Q: The target is the queuosine biosynthesis protein QueD from a Planctomycetota bacterium.

Target sequence: MATGLLIELTYKASHFVSRLDHPVHSNPHYHTWEVVLRVAGQIDAHEVQEWMHHTAPHFGDHGDMGVEDIADWWLEHAIARWHADGSPLRVLGVKVMREDGIGAFSESD

Starting minibinder sequence: MKTKFEEFVELFRQVAPEDPEGQAEMFRLNGIDLSKYEGLSEEELFLAAMEEIWENYLERKNQ

Folding the sequences together gives this model.
């Protein structure tokens, strides 16, 4: 049995996916992104949530990144922040959802 | 019967910011110089910018 915390942040940002042959998806456009970080260990959840708030590109641009790339981006940054400082926190995974119901996940090994 | 441009506009509205500042930033990211449309209503400016994005897409697709 494994127990962990889910910590959520919602923000607005643009992205595009240049490889798609589509007049909307291949050009910069806007979504509301919901990011849920899944973590375990002895932690202050508010500290993680504050870090997520300061890391997100609020009203900014992810650039040429699909939702799966944005999920990988969040996971890589979370691991870099929380595993490197000797914290007992373990980053287990991340889920990223768009307001239209399309999302992606990325999990640590 | 809707044209392909009209369908594009309808879809793009679902993923465009609702506020003027957010729309301006999105258009800037799309390479649109909004100063060309100074004096137009908010709706007229939006449609003019959509037409530029559409035409740029068609030109890009033909390469």
């Amino acid at each position: 049995m494994a127990t962990g915390l889910l910590i959520e942040l919602t923000y607005k940002a643009s992205h595009f996916v240049s490889r798609l042959d589509h007049p909307v998806h291949s050009n910069p456009h806007y979504h509301t992104w919901e990011v849920v970080l899944r973590v375990a260990g002895q932690i202050d959840a508010h500290e993680v949530q504050e870090w997520m708030h300061h890391t997100a590109p609020h009203f900014g641009d992810h650039g040429d990144m699909g939702v799966e790339d944005i999920a990988d981006w969040w996971l890589e940054h979370a691991i870099a922040r929380w595993h490197a400082d000797g914290s007992p926190l373990r980053v287990l995974g991340v889920k990223v959802m768009r307001e239209d119901g399309i999302g992606a996940f990325s999990e640590s090994d | 019967m809707k044209t392909k441009f009209e369908e594009f506009v309808e879809l793009f509205r679902q993923v465009a910011p609702e506020d003027p500042e957010g729309q301006a930033e999105m258009f800037r990211l799309n390479g649109i110089d909004l100063s060309k449309y100074e004096g137009l209503s908010e709706e007229e400016l939006f449609l003019a910018a959509m037409e530029e994005i559409w035409e740029n897409y068609l030109e890009r697709k033909n390469q």

A: All structures and binding effects here come from computation rather than measurement.

Q: What does Val15Ala + Leu29Ser + Asn30Arg do to the binder?

A: Binder Val15 touches target His29 and shares a backbone hydrogen bond with target Tyr30. Leu29 rests against target Pro28 and Asp61, while Asn30 touches that proline and hydrogen-bonds to its backbone. Computed binding goes down sharply, and the mutant cannot be placed reliably on the target. Lost packing and a lost hydrogen bond may both contribute.

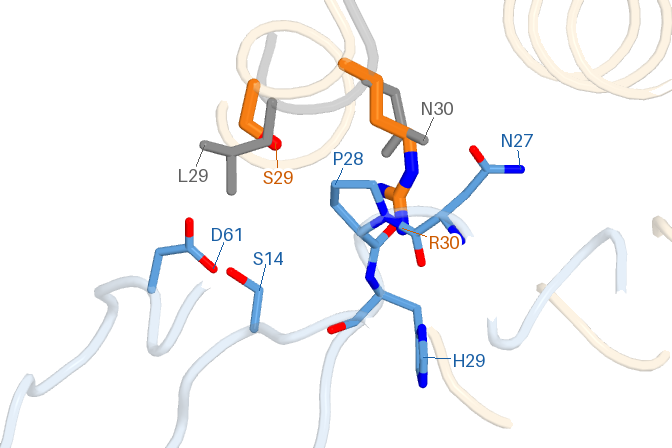
Asn30Arg and Leu29Ser are overlaid on the starting pose, with old side chains gray, new ones orange, and target residues, including Pro28 and Asp61, blue. In every panel, a dashed line is a polar contact in that particular model; some don't hold up in repeat predictions, and the text doesn't count them.

Q: And Asn30Arg alone?

A: This replaces just the amide bonded to the backbone of target Pro28. Computed binding again goes far down, with no dependable pose. Arginine can donate hydrogen bonds, but is probably too long to reproduce this one.

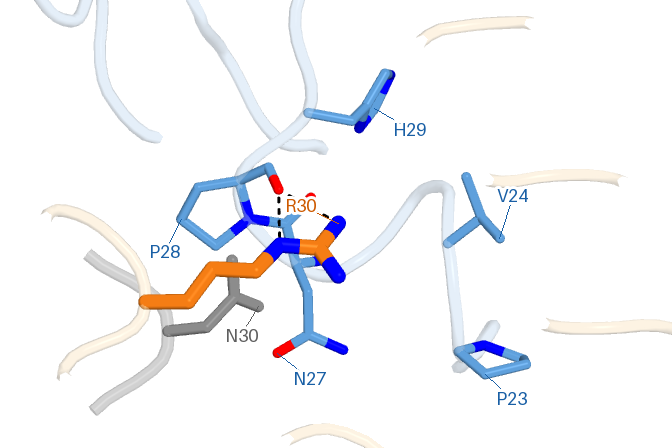
Asn30Arg is shown near target Asn27, Pro28 and His29.

Q: What about Val15Leu + Leu29Ile?

A: The valine meets target His29 and Tyr30, and the leucine target Pro28 and Asp61. Although both positions stay hydrophobic, computed binding goes down steeply. Side-chain shape may matter, but there is no reliable pose to show how, and neither mutation can be singled out.

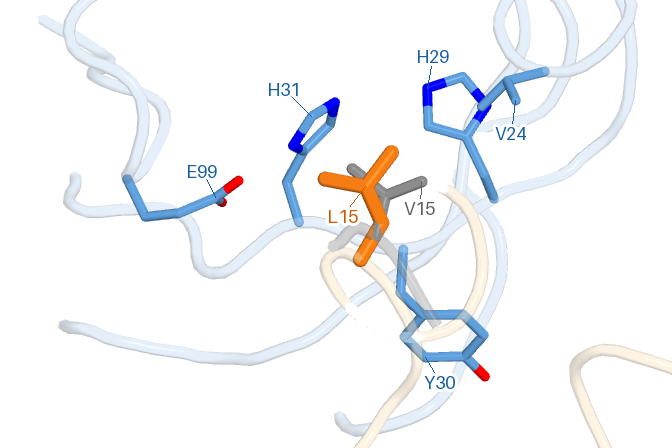
Val15Leu appears beside target His29, Tyr30 and His31.

Q: How does Val15Phe fare?

A: Valine's contacts are limited to target His29 and the backbone of Tyr30. With phenylalanine, computed binding goes up, and this mutant becomes the working design. Both contacts persist, and the ring also reaches target Val24, His25 and His31, while binder Met26 gains contact with target Tyr30. The broader packing plausibly explains the gain.

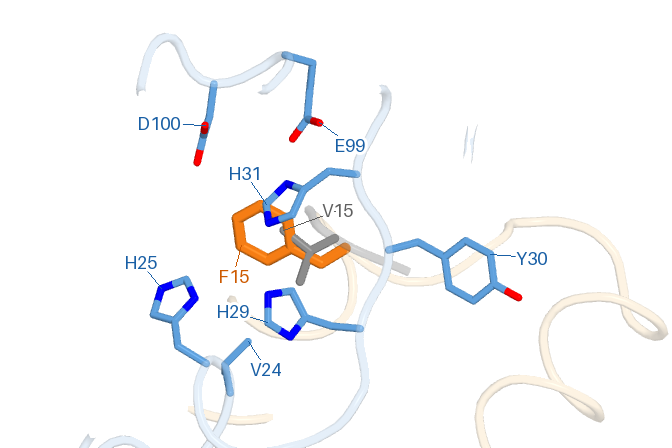
Val15Phe is shown among target Val24, His25, His29, Tyr30 and His31.

Q: What happens with Leu11Arg + Phe15Trp?

A: Binder Leu11 lies against target Val24, which Phe15 also touches along with the nearby histidines. Computed binding goes down a long way, and the pose is uncertain. A charge beside the valine could be costly, or tryptophan could be too bulky.

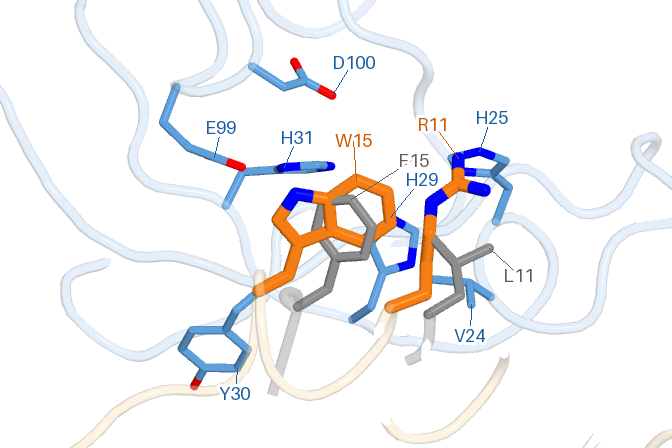
Phe15Trp and Leu11Arg appear with target Val24, His25, His29 and His31.

Q: What does Asn30Phe do?

A: It removes the binder's side-chain hydrogen bond to the backbone of target Pro28. Computed binding goes down heavily, leaving no trustworthy placement. A ring can stack on proline, but here that apparently cannot substitute for a small polar group.

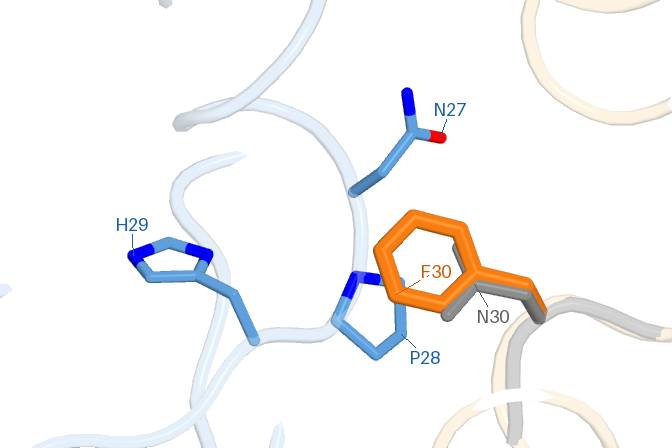
Asn30Phe is overlaid on the working design's pose near target Asn27, Pro28 and His29.

Q: How about Leu11Ala + Phe12Met + Glu25His?

A: Leu11 and Phe12, on the binder's first helix, both contact target Val24. Glu25, on its second, only grazes target Tyr30. Computed binding goes up, and all three mutations join Phe15 in the working design.

Binder Ala11 now hardly reaches target Val24, but Met12 touches both that valine and target His29. The binder's new His25 hydrogen-bonds to target Tyr30 and sits against Gly60. These additions may outweigh the packing lost with leucine, though no single mutation can take the credit.

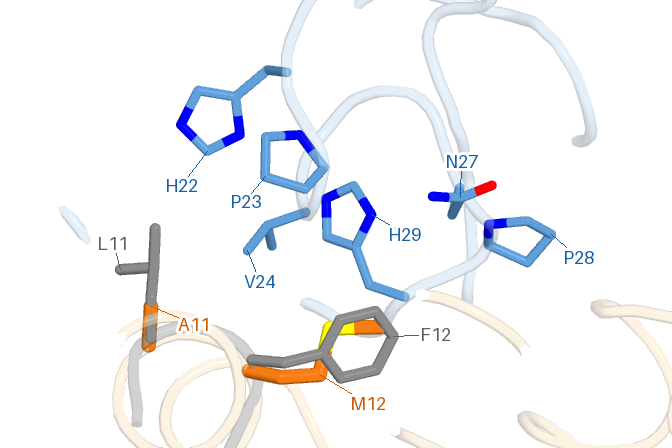
Phe12Met and Leu11Ala are shown with target Pro23, Val24 and His29.

Q: What is the effect of Ile53Lys?

A: Ile53, on the binder's third helix, leans against target Asn27. Computed binding goes down greatly. Lysine keeps that contact and even adds a hydrogen bond to the same asparagine, so the contacts do not explain the result. One possibility is that partly burying a charge costs more than the bond returns.

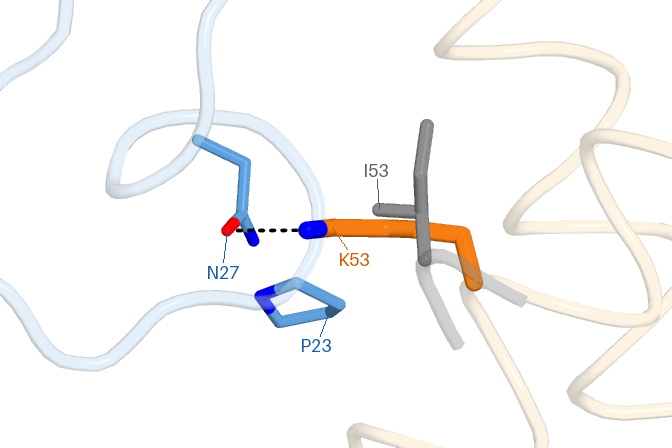
Ile53Lys appears beside target Pro23 and Asn27.

Q: And Leu29Arg + Asn30Thr + Arg60Lys?

A: Binder Leu29 and Asn30 meet at target Pro28, and binder Arg60 hydrogen-bonds to target Ser26 and Asn27. Computed binding goes far down, and no clear pose emerges. Threonine and lysine may fail to reproduce the original hydrogen bonds, whatever attraction the new arginine might have for target Asp61.

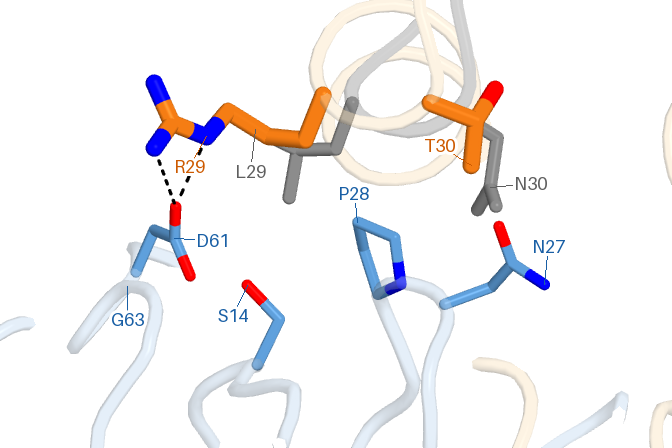
Leu29Arg and Asn30Thr are shown near target Asn27, Pro28 and Asp61.

Q: What comes of Pro17Met + His25Trp + Tyr57His?

A: Pro17, in a binder loop, touches target Tyr30, to which binder His25 is hydrogen-bonded. Binder Tyr57 bonds to target Asp21 and lies against His22 and Pro23. Computed binding goes down sharply, without a reliable placement. A looser loop, crowding by tryptophan or histidine's shorter reach could each be responsible.

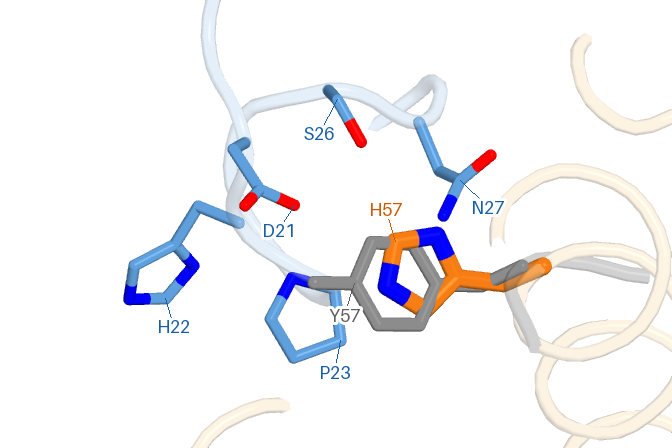
Tyr57His is overlaid on the working design's pose beside target Asp21, His22 and Pro23.

Q: What about Phe15Val + His25Gln?

A: Binder Phe15 spans target Val24, His25, His29 and His31, while the binder's own His25 engages target Tyr30 and Gly60. Computed binding goes up, making this the working design.

Binder Val15 retains only the contact with target His29 and the backbone bond to Tyr30. Binder Gln25 keeps a hydrogen bond to target Tyr30 and adds one to the backbone of Phe59. Since phenylalanine beats valine as a lone change to the starting design, glutamine's new bond is a plausible source of the gain. However, the neighbors have changed too, and neither mutation is isolated here.

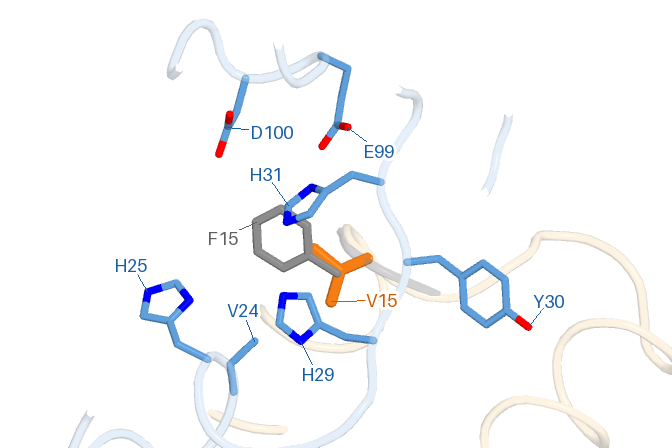
Phe15Val is shown among target Val24, His25, His29, Tyr30 and His31.

Q: How does Asn30Phe behave in this background?

A: Binder Asn30 still bonds to the backbone of target Pro28. Once more computed binding goes down steeply and the pose is unresolved. The contacts gained elsewhere do not seem to make this asparagine dispensable.

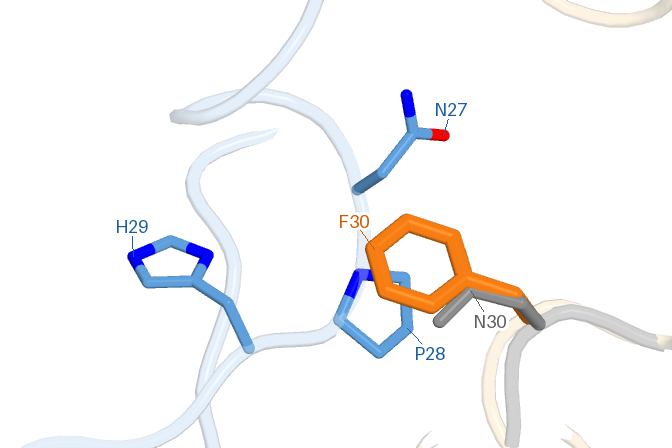
Asn30Phe is laid onto the working design's pose with target Asn27, Pro28 and His29.

Q: What does Val15Thr + Arg60Tyr do?

A: The valine contacts target His29 and Tyr30, and the arginine bonds to target Ser26 and Asn27. Computed binding goes down by a wide margin, with no dependable structure for the complex. Threonine resembles valine in shape but makes a hydrophobic contact more polar, and tyrosine may be unable to bridge arginine's partners.

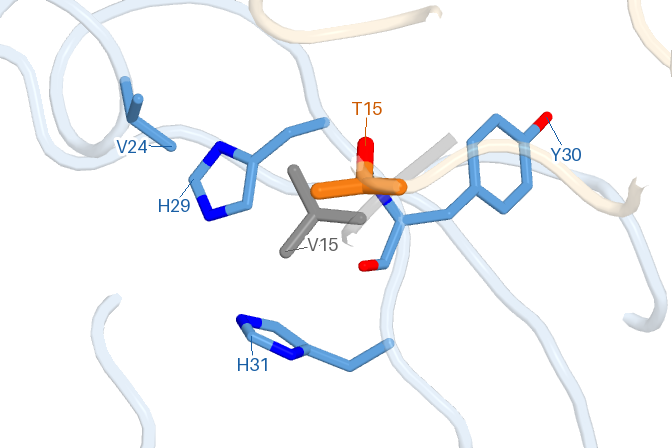
Val15Thr appears near target Val24, His29, Tyr30 and His31.

Q: And Leu29Gln + Asn30Arg + Glu42Thr?

A: Binder Leu29 and Asn30 both touch target Pro28, whereas binder Glu42 has no consistent partner on the target. Computed binding goes far down, and the placement is unclear. Asn30Arg might suffice to explain this, given its effect alone in the starting design.

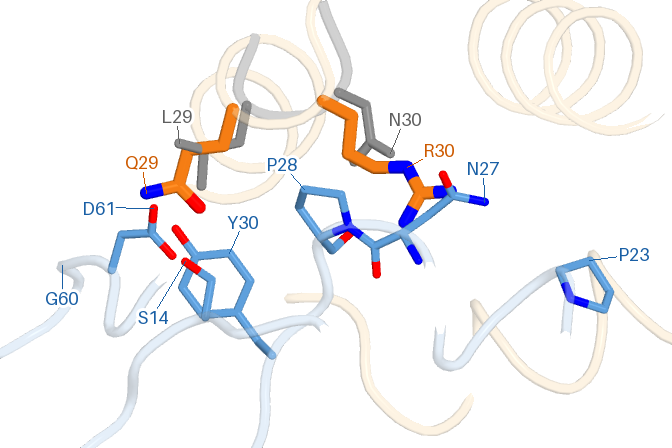
Asn30Arg and Leu29Gln are overlaid on the working design's pose near target Asn27, Pro28 and Asp61.

Q: How does Met26Gln + Leu29Tyr + Ile53Arg fare?

A: The methionine rests against target His29 and Tyr30, the leucine against target Pro28 and Asp61, and the isoleucine against target Asn27. Computed binding goes down heavily, and no pose is convincing. All three nonpolar side chains give way to more polar ones, which may spoil the packing. Arginine also repeats the positive charge of Ile53Lys.

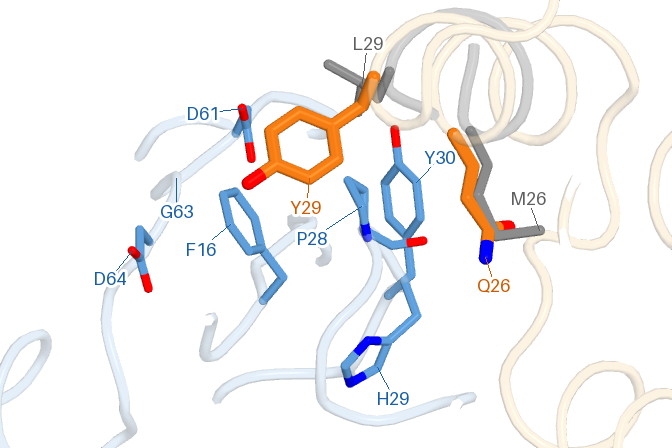
Leu29Tyr and Met26Gln are laid onto the working design's pose beside target Pro28, His29, Tyr30 and Asp61.

Q: What happens with Asn30Thr + Arg60Met + Lys61Trp?

A: Binder Asn30 and Arg60 hydrogen-bond along the target loop from Ser26 to Pro28, and binder Lys61 forms a salt bridge with target Asp21. Computed binding goes down greatly, with no settled pose. Methionine and tryptophan lack the original positive charges and threonine is shorter than asparagine, so several polar links are probably lost together.

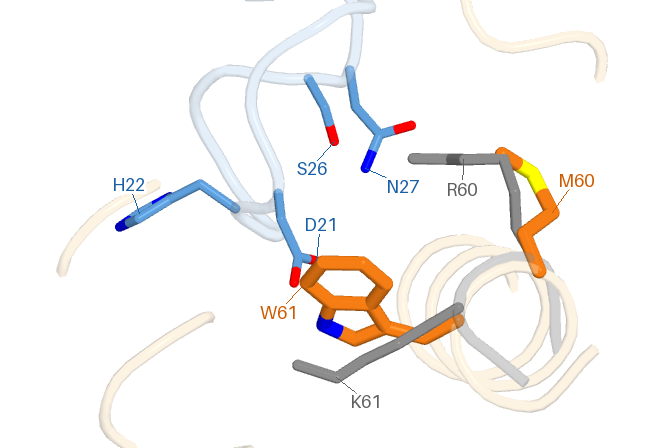
Arg60Met and Lys61Trp are overlaid on the working design's pose near target Asp21, Ser26 and Asn27.

Q: What about Asn30Glu?

A: The binder's asparagine likely donates its hydrogen bond to the carbonyl of target Pro28, since proline has no backbone NH. With glutamate, computed binding goes down sharply and the mutant has no reliable placement. A carboxylate cannot donate that bond. Together with arginine and phenylalanine, this suggests that the site needs a donor of suitable length.

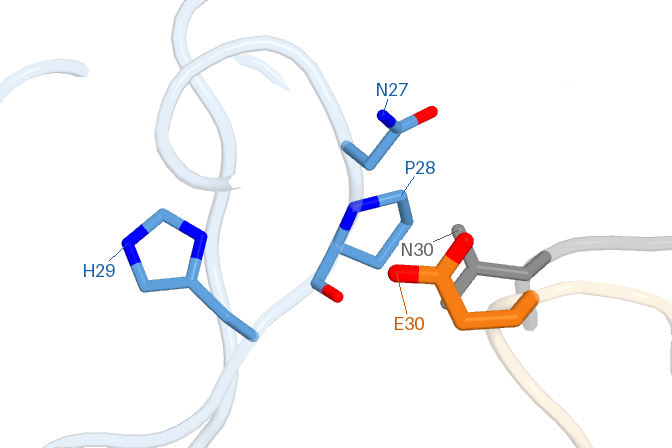
Asn30Glu is shown beside target Asn27, Pro28 and His29.

Q: Which design is best overall?

A: It is the working design reached through Phe15Val + His25Gln. With valine back at position 15, it differs from the start by Leu11Ala + Phe12Met + Glu25Gln. Computed binding goes up greatly relative to the start, and the interface is predicted with confidence.

Final sequence: MKTKFEEFVEAMRQVAPEDPEGQAQMFRLNGIDLSKYEGLSEEELFLAAMEEIWENYLERKNQ

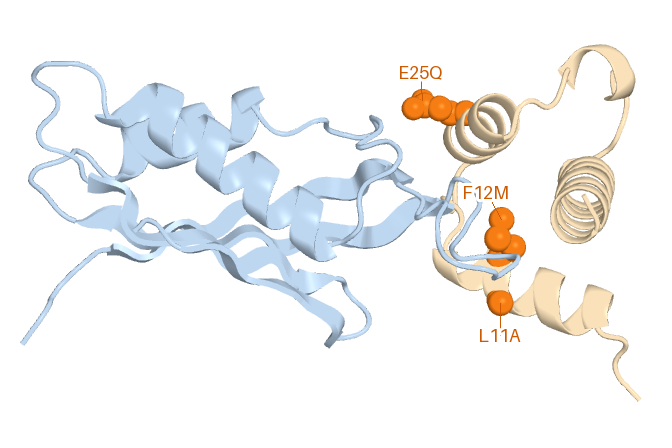
The whole final complex shows the target in pale blue and the binder in pale orange, with side chains that differ from the start as orange spheres.

Q: What does this target want from a binder?

A: The predictions favor hydrophobic cover for the target's loop and adjoining strand: binder Phe8, Met12 and Trp54 over target Pro23 and Val24, Ile53 at target Asn27, Leu29 at target Pro28, and Val15, Pro17 and Met26 around target His29 and Tyr30. Binder position 15 accepts valine or phenylalanine, both keeping the backbone bond to target Tyr30.

They also favor well-placed polar groups. The clearest case is binder Asn30 at the backbone of target Pro28. Binder Gln25 links target Tyr30 and Phe59, Arg60 bridges target Ser26 and Asn27, and Tyr57 and Lys61 hold target Asp21, though support for these comes only from modelled contacts and combined mutations.

The predictions argue against long, aromatic or acidic replacements for binder Asn30, and against lysine at binder position 53, even with its extra hydrogen bond. Replacing binder Leu29 also looks risky, although it is never changed alone.